User: What surface does this minibinder cover on its target, a DUF4157 domain-containing protein from unclassified Caudoviricetes?

Target sequence: MVIWESFARLLAKKVLGLLAREYMEYEGEKVEILFVRRLIPGWAWAQTWGRVILVRADHGDENSLNFLLRHEVVHVRQWKKYGFFFPFAYLFSSVKAFLSGKHPYYDNEFEAEAYKRG

Starting binder: MSKEEFVEEMLERYKDLLREEGGGSPASEEVIEKFYRLAAVYARLALKEENGEEITEEDIELLEEAAEDFDDFMEEALEARKEAAAQ

A model of the two together, with the target as the first chain:
Amino acid sequence: MVIWESFARLLAKKVLGLLAREYMEYEGEKVEILFVRRLIPGWAWAQTWGRVILVRADHGDENSLNFLLRHEVVHVRQWKKYGFFFPFAYLFSSVKAFLSGKHPYYDNEFEAEAYKRG
Amino acid sequence: MSKEEFVEEMLERYKDLLREEGGGSPASEEVIEKFYRLAAVYARLALKEENGEEITEEDIELLEEAAEDFDDFMEEALEARKEAAAQ
């Protein structure tokens, strides 16, 4: 997990156009939010790497941020459960869903959990 | 066993499980190959960071390329699936 957090910080600084950093507690989780100009993939609004949450700076107002964080904090909890192996489990779940004739994002077990939490 | 070897064995097991799910079709083999390529890049970068090795601009470009290739394939395949269902 710590390795992926370090990678996310590096990616934000070197590639994604890091603009701001905030530390906060959100729904019981201590998180580090990095506001960036862009994400990979380009359609993403937020992305979670351990306890580091990347958020596009053009996400909108405070309500938009809260909506994104409600979703992303579920991923923080999933990261804490799976640790180092979470990216591999996530990707496996997406491909398995696709091969089963389902949606690789919405039927990914981790994304379905994040949406169900709301 | 080293962490590198463990990760490689894990990825091979995932690849085998996905082959069972996909039934061996050419399309399923292509998405599994792209999964393996992307997962291998993630594994390499994570191990470099753990070992204190510098993540280079070339490493970042490789990640971007593999991630975009995977996303592009999935998007195209979903569109093709939607078009086939609409027929």
């Amino acid at each position: 997990m710590v390795i992926w957090e370090s990678f996310a910080r590096l990616l934000a600084k070197k590639v994604l156009g890091l603009l701001a950093r905030e530390y906060m507690e959100y729904e019981g989780e201590k998180v580090e939010i990095l506001f960036v100009r862009r994400l990979i993939p380009g359609w993403a609004w937020a992305q979670t790497w351990g306890r580091v949450i990347l958020v596009r700076a053009d996400h909108g107002d405070e309500n938009s941020l809260n909506f994104l964080l409600r979703h992303e904090v579920v991923h923080v909890r999933q990261w804490k459960k799976y640790g180092f192996f979470f990216p591999f489990a996530y990707l496996f779940s997406s491909v398995k869903a696709f091969l089963s004739g389902k949606h690789p994002y919405y039927d990914n077990e981790f994304e379905a959990e994040a949406y169900k939490r709301g | 066993m080293s962490k590198e070897e463990f990760v490689e064995e894990m990825l091979e097991r995932y690849k085998d499980l996905l082959r069972e799910e996909g039934g061996g079709s050419p399309a399923s083999e292509e998405v599994i190959e792209k999964f393996y390529r992307l997962a291998a890049v993630y594994a390499r970068l994570a191990l470099k960071e753990e070992n204190g090795e510098e993540i280079t601009e070339e490493d970042i470009e490789l990640l971007e390329e593999a991630a975009e290739d995977f996303d592009d394939f999935m998007e195209e395949a979903l569109e093709a699936r939607k078009e086939a269902a609409a027929q």

Advisor: Its three helices cover a largely helical, hydrophobic face, including the target's Ile3 to Val15 and Phe84 to Pro104 stretches and a loop around Pro41. All structures and outcomes here are computed, with no experimental confirmation. Each trial makes swaps in the baseline, the best binder so far.

User: What happens with Glu21Leu and Val31Phe?

Advisor: The calculation strongly disfavors them, so the baseline stays. Binder Glu21 originally touches target Lys96 and Leu99 and hydrogen-bonds to Ser100, while binder Val31 meets target Val95, Phe98 and Leu99. The variant cannot be placed reliably, so a lost hydrogen bond or crowding by the ring are only possible explanations.

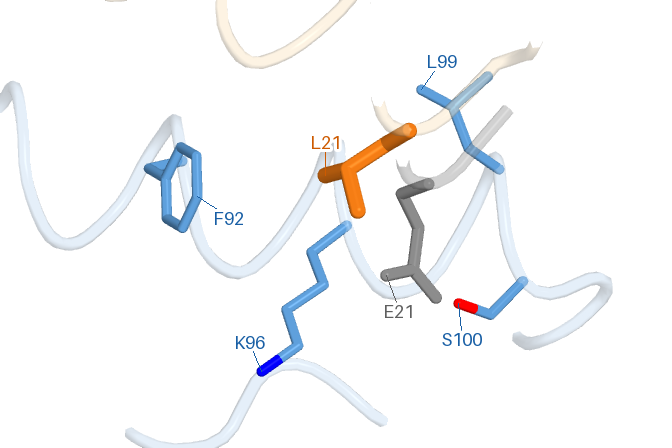
Glu21Leu is shown with the old side chain gray, the new one orange, and target Phe92, Lys96, Leu99 and Ser100 blue. Throughout, dashed lines are the polar contacts of just the one model drawn; the text follows the consensus of the predictions, so the two can differ.

User: And Tyr14Met with Asp71Ser?

Advisor: This pair is predicted to be helpful and enters the baseline. Binder Met14 keeps tyrosine's contacts with target Phe88 and Phe92. Binder position 71 trades contact with target Pro41 for a hydrogen bond to Trp43. Either the flexible hydrophobic chain or the small hydroxyl side chain could account for the gain.

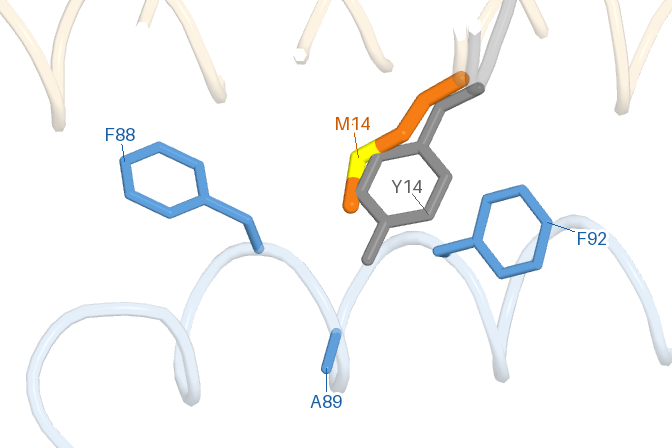
Tyr14Met is shown beside target Phe88, Ala89 and Phe92.

User: What about Ile60Phe and Met74Leu?

Advisor: They are computed to be favorable and are carried forward. Where binder Ile60 reaches only target Val15, phenylalanine also covers Leu10, Leu11 and Lys14. Binder Leu74 stays against target Phe98 and Pro104, and binder Ser71 picks up target Pro41. The ring's broader coverage is a plausible cause, though it is not tested alone.

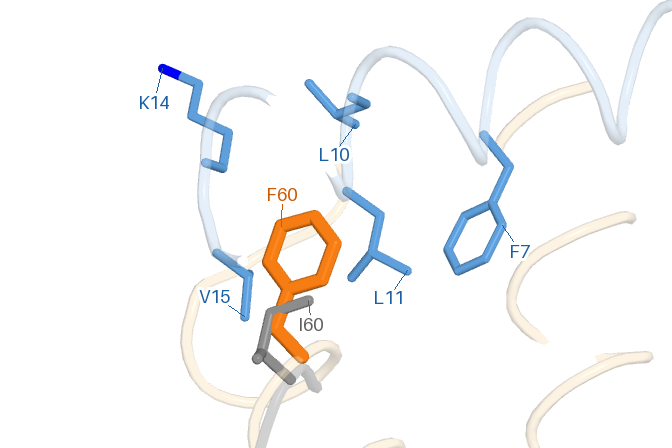
Ile60Phe appears with target Phe7, Leu10, Leu11, Lys14 and Val15.

User: How do Leu18Ile and Glu50Thr fare?

Advisor: They are predicted to be very harmful and are dropped. Binder Ile18 retains target Phe92 and Val95 but loses Lys96 and Leu99, and binder Thr50 only grazes glutamate's partner, target Ile3. Both replacements branch near the backbone, which may limit their reach and suit a helix poorly.

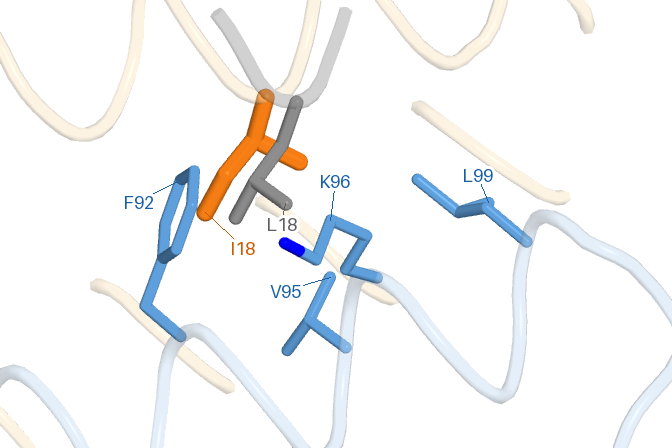
Leu18Ile is drawn with target Phe92, Val95, Lys96 and Leu99.

User: What comes of Leu63Gln and Ala77Arg?

Advisor: This trial is disfavored by the calculation, leaving the baseline unchanged. Binder positions 63 and 77 still touch target Phe7 and Phe98, respectively, but now bring polar groups to those rings, perhaps at a cost in shedding water. Elsewhere, binder Val31 loses target Val95, and binder Ile55 loses target Leu10.

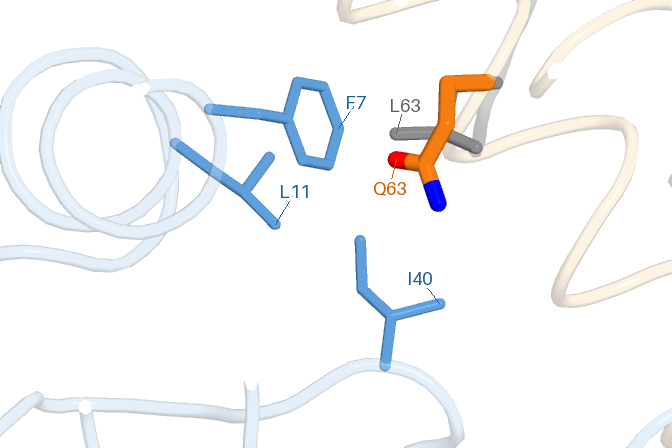
Leu63Gln is shown near target Phe7, Leu11 and Ile40.

User: And Lys3Val with Glu68Phe?

Advisor: The pair is computed to be highly unfavorable and is discarded. In the baseline, binder Lys3 has no lasting partner, while binder Glu68 touches target Pro41 and hydrogen-bonds to the Gly42 backbone. Phenylalanine's side chain cannot make that bond, but without a dependable model of the complex, the cause remains open.

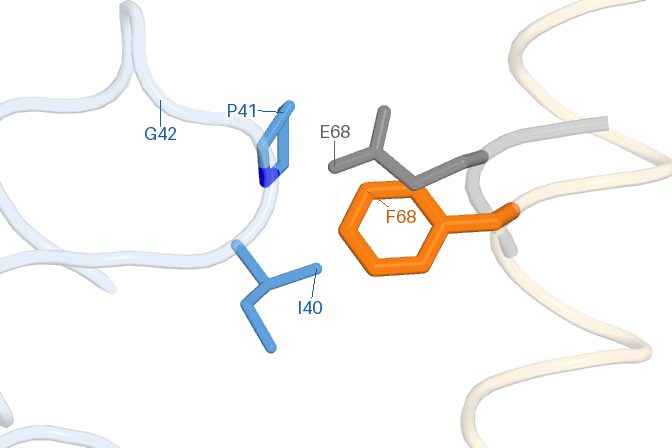
Glu68Phe appears beside target Ile40, Pro41 and Gly42.

User: What about Lys3Leu, Val7Thr and Glu68Asp?

Advisor: The calculation favors them, and all join the baseline. Binder Leu3 gains a contact with target Phe84, while binder position 7 shifts from that ring to target Phe88. Binder Asp68 loses the backbone hydrogen bond and merely brushes target Ile40 and Pro41. That bond thus seems dispensable here, possibly offset by the first helix's new contacts.

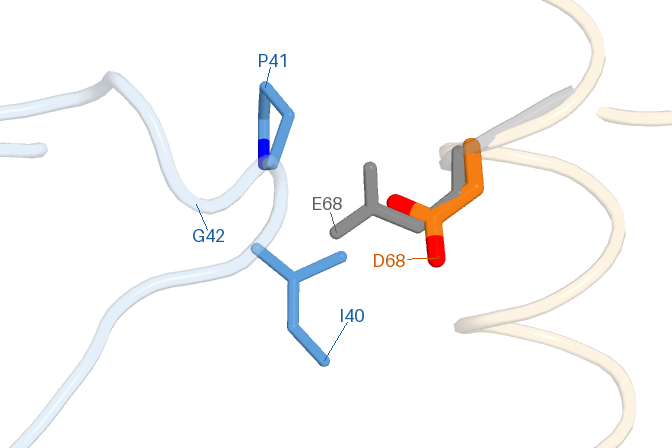
Glu68Asp appears beside target Ile40, Pro41 and Gly42.

User: How does the trial with Glu49His and Glu75Asp go?

Advisor: It is strongly disfavored by the calculation, and neither swap stays. Binder His49 keeps the hydrogen bond to target Ser6 but leaves Ile3 for Phe7 and Leu10. Nearby, binder Tyr42 loses target Phe88 and Leu91, suggesting that the second helix sits differently. Binder position 75 has no stable target contact before or after.

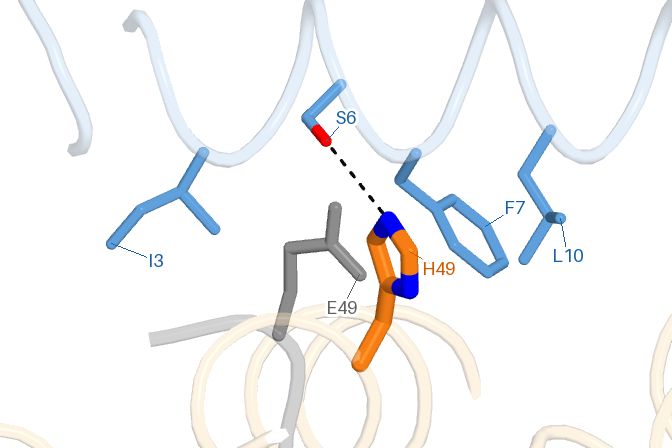
Glu49His is drawn with target Ile3, Ser6, Phe7 and Leu10.

User: And Leu11Val, Glu50Leu and Leu74Ser?

Advisor: Together they are predicted to be very harmful, so the baseline holds. Binder position 11 loses target Phe88, and binder position 50 now scarcely reaches target Ile3. Binder Ser74 gives up target Phe98 and only skims Pro104. The smaller side chains at 11 and 74 probably leave hydrophobic surface uncovered.

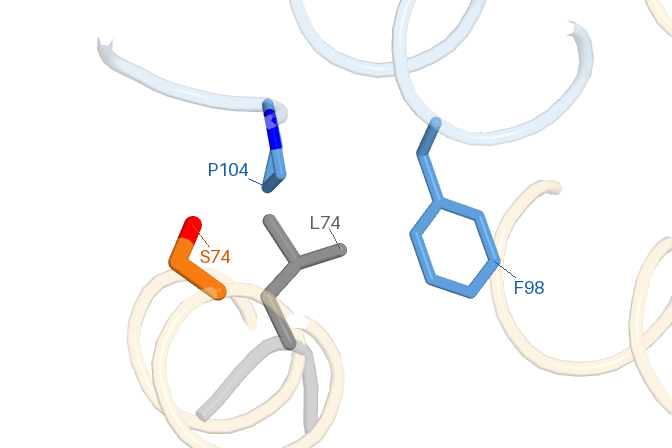
Leu74Ser is shown with target Phe98 and Pro104.

User: What do Ser28Thr, Tyr42Met and Leu78Tyr do?

Advisor: They are computed to be favorable and make the new baseline. Binder Thr28 firms up a faint contact with target Leu99. Binder Met42 keeps target Trp4, Trp49 and Pro87 while releasing Phe88 and Leu91. Binder Tyr78 adds target Phe98 and Lys102 to leucine's partners, His103 and Pro104. The added coverage may outweigh the losses, but no swap can be credited alone.

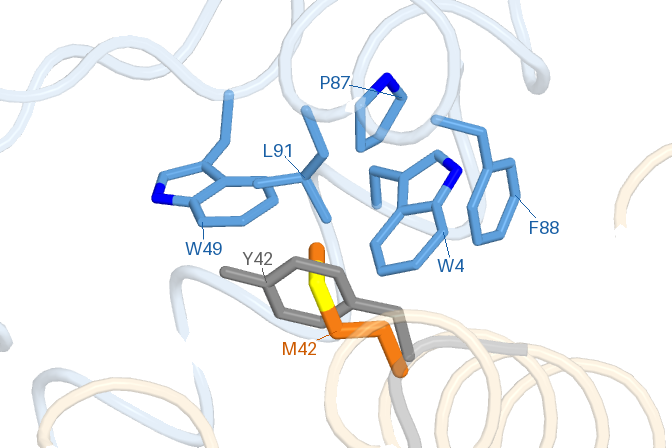
Tyr42Met appears among target Trp4, Trp49, Pro87, Phe88 and Leu91.

User: What about Ala39Leu, Glu49Asp and Leu74Val?

Advisor: The calculation strongly disfavors this set, and it is dropped. Binder Leu39 extends beyond target Phe88 to Pro87 and Leu91, while binder Met42 loses target Pro87, hinting at competition for space. Binder Asp49 still hydrogen-bonds to target Ser6 but loses Ile3, and binder Val74 loses target Phe98.

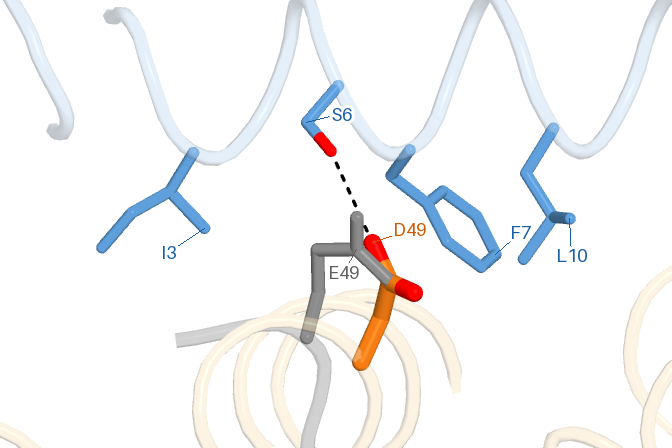
Glu49Asp is drawn with target Ile3, Ser6, Phe7 and Leu10.

User: And Leu3Glu with Glu21Pro?

Advisor: They are computed to be highly unfavorable, and the baseline stands. Binder position 3 leaves target Phe84 and Phe85, and binder position 21 leaves target Lys96, Leu99 and Ser100. Binder Thr7 and Leu11 also lose target Phe88. A charge beside nonpolar rings and a helix-breaking proline could each unsettle the first helix.

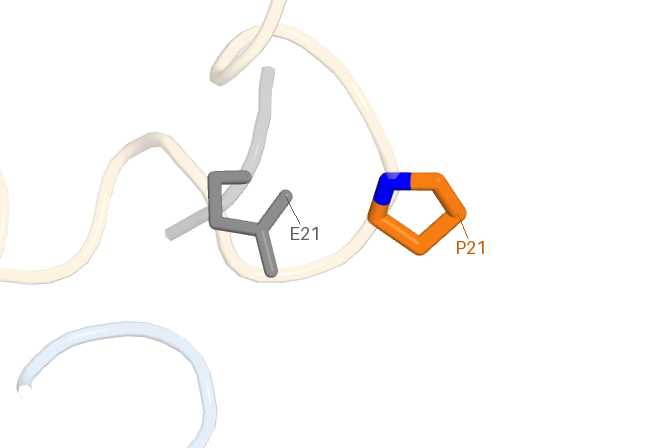
Glu21Pro is shown with the old binder overlaid on the new pose and no target residue near enough to draw.

User: How do Leu11Val and Arg81Asn fare?

Advisor: They are predicted to be harmful and are not kept. Binder Arg81 hydrogen-bonds to the backbone of target Phe98 and Lys102, whereas asparagine only grazes Phe98, presumably because it is too short. Binder Val11 retains target Phe88 this time, though binder Glu21 loses target Leu99 and Ser100.

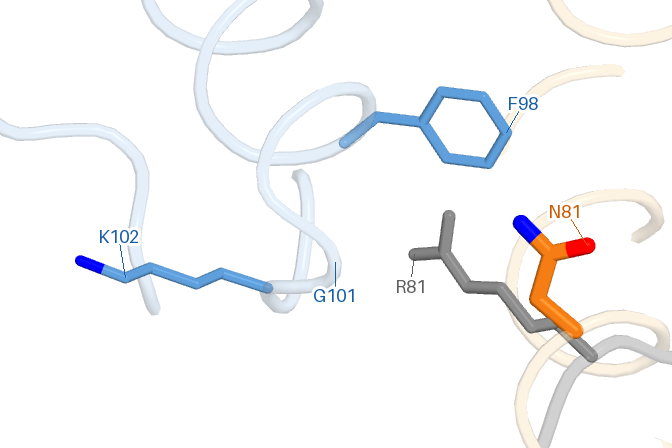
Arg81Asn appears with target Phe98, Gly101 and Lys102.

User: What of Glu21Asp, Leu74Val and Arg81Gln?

Advisor: The calculation disfavors them, so nothing carries forward. Binder Asp21 forms a salt bridge with target Lys96 but gives up Leu99 and Ser100. Binder Val74 loses target Phe98, and binder Gln81 touches that residue without arginine's backbone hydrogen bonds. Each swap shortens a side chain, and the salt bridge apparently cannot compensate.

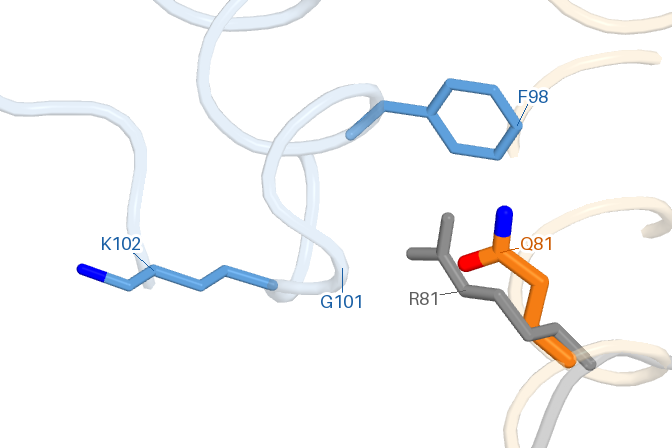
Arg81Gln appears with target Phe98, Gly101 and Lys102.

User: And Leu17Trp with Leu74Val?

Advisor: This pair is predicted to be harmless but no real gain, so the baseline stays. Binder Trp17 keeps target Phe92 and adds Lys96, while binder Glu21 loses target Lys96, Leu99 and Ser100. Binder Val74 here holds both target Phe98 and Pro104, so valine need not be what hurts the earlier trials.

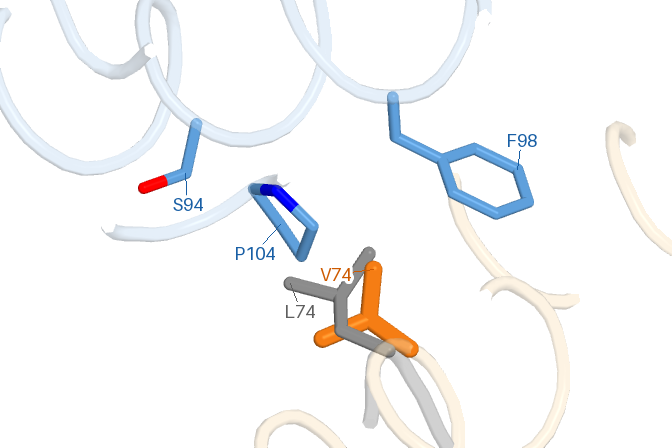
Leu74Val is shown near target Ser94, Phe98 and Pro104.

User: What happens with Phe35Ile and Glu49Leu?

Advisor: They are computed to be unfavorable and are set aside. Binder Ile35 keeps target Leu91 and Val95 but misses Phe92. Binder Leu49 rests against target Ile3 and Phe7, without the hydrogen bond to Ser6. Losing either the aromatic pairing or the polar link could matter.

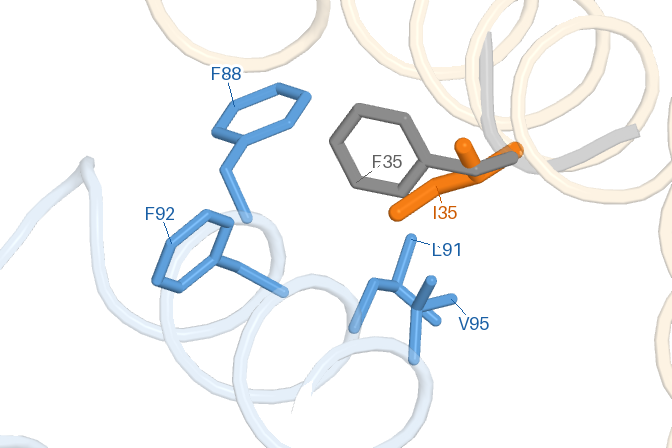
Phe35Ile is drawn with target Phe88, Leu91, Phe92 and Val95.

User: What about Leu3Val and Ala39Val?

Advisor: These are predicted to be very harmful, and the baseline remains. Binder Val3 keeps target Phe84 but loses Phe85. Binder Val39 still meets target Phe88, yet binder Thr7, Leu11 and Ala43 all lose that ring. Extra bulk at 39 may wedge it away from them.

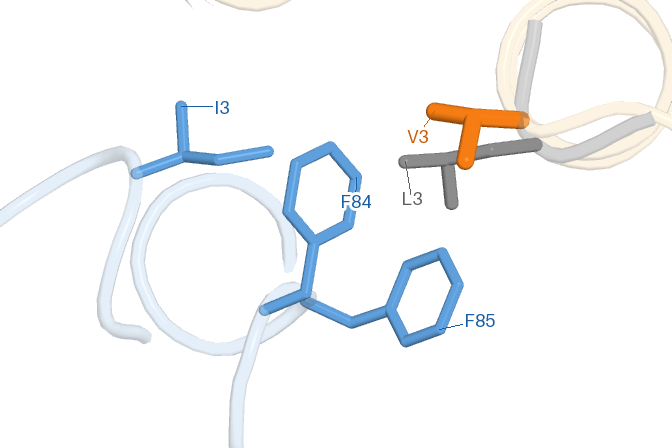
Leu3Val appears near target Ile3, Phe84 and Phe85.

User: And Glu50Leu, Asp68His and Tyr78His?

Advisor: They are computed to be roughly neutral and are not adopted. Binder Leu50 keeps target Ile3, and binder His68 meets target Pro41 more fully than aspartate does. Binder His78 retains target His103 and Pro104 but loses Phe98 and Lys102. These positions may be tolerant, or their effects may cancel.

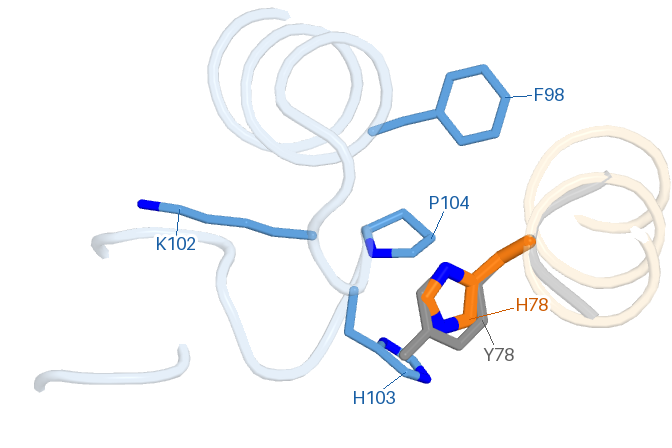
Tyr78His is shown with target Phe98, Lys102, His103 and Pro104.

User: Which design comes out best overall?

Advisor: The current baseline is strongly favored over the start by the calculation, and its interface is confidently predicted. It carries Lys3Leu, Val7Thr, Tyr14Met, Ser28Thr, Tyr42Met, Ile60Phe, Glu68Asp, Asp71Ser, Met74Leu and Leu78Tyr.

Final binder: MSLEEFTEEMLERMKDLLREEGGGSPATEEVIEKFYRLAAVMARLALKEENGEEITEEDFELLEEAADDFSDFLEEAYEARKEAAAQ

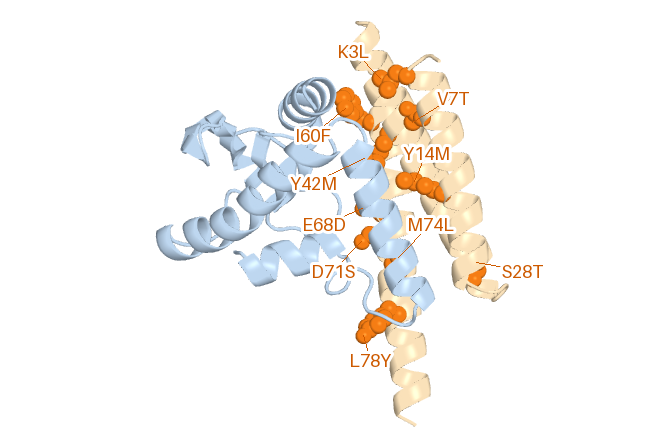
The whole final complex shows the target in pale blue and the binder in pale orange, with side chains that differ from the start as orange spheres.

User: What does this target want from a binder?

Advisor: The predictions favor broad hydrophobic coverage, though grouped swaps make each position's role an inference. On the binder, that means Leu3, Leu11, Met14, Leu18 and Phe35 along the target's Phe84 to Leu99 stretch, with small Ala39 leaving room for target Phe88. Flexible binder Met42 suits target Trp4 and Trp49, aromatic binder Phe60 spans the target's first helix, and binder Leu74 and Tyr78 cover target Phe98 and Pro104.

The favored polar links run from binder Glu49 to target Ser6, from binder Ser71 to target Trp43, and from long binder Arg81 to the target backbone at Phe98 and Lys102. Within the binder, the predictions argue against extra bulk at 39, valine at 3 or 11, isoleucine at 18 or 35, proline at 21, shorter side chains at 49 or 81, and polar replacements at 3, 63 or 74.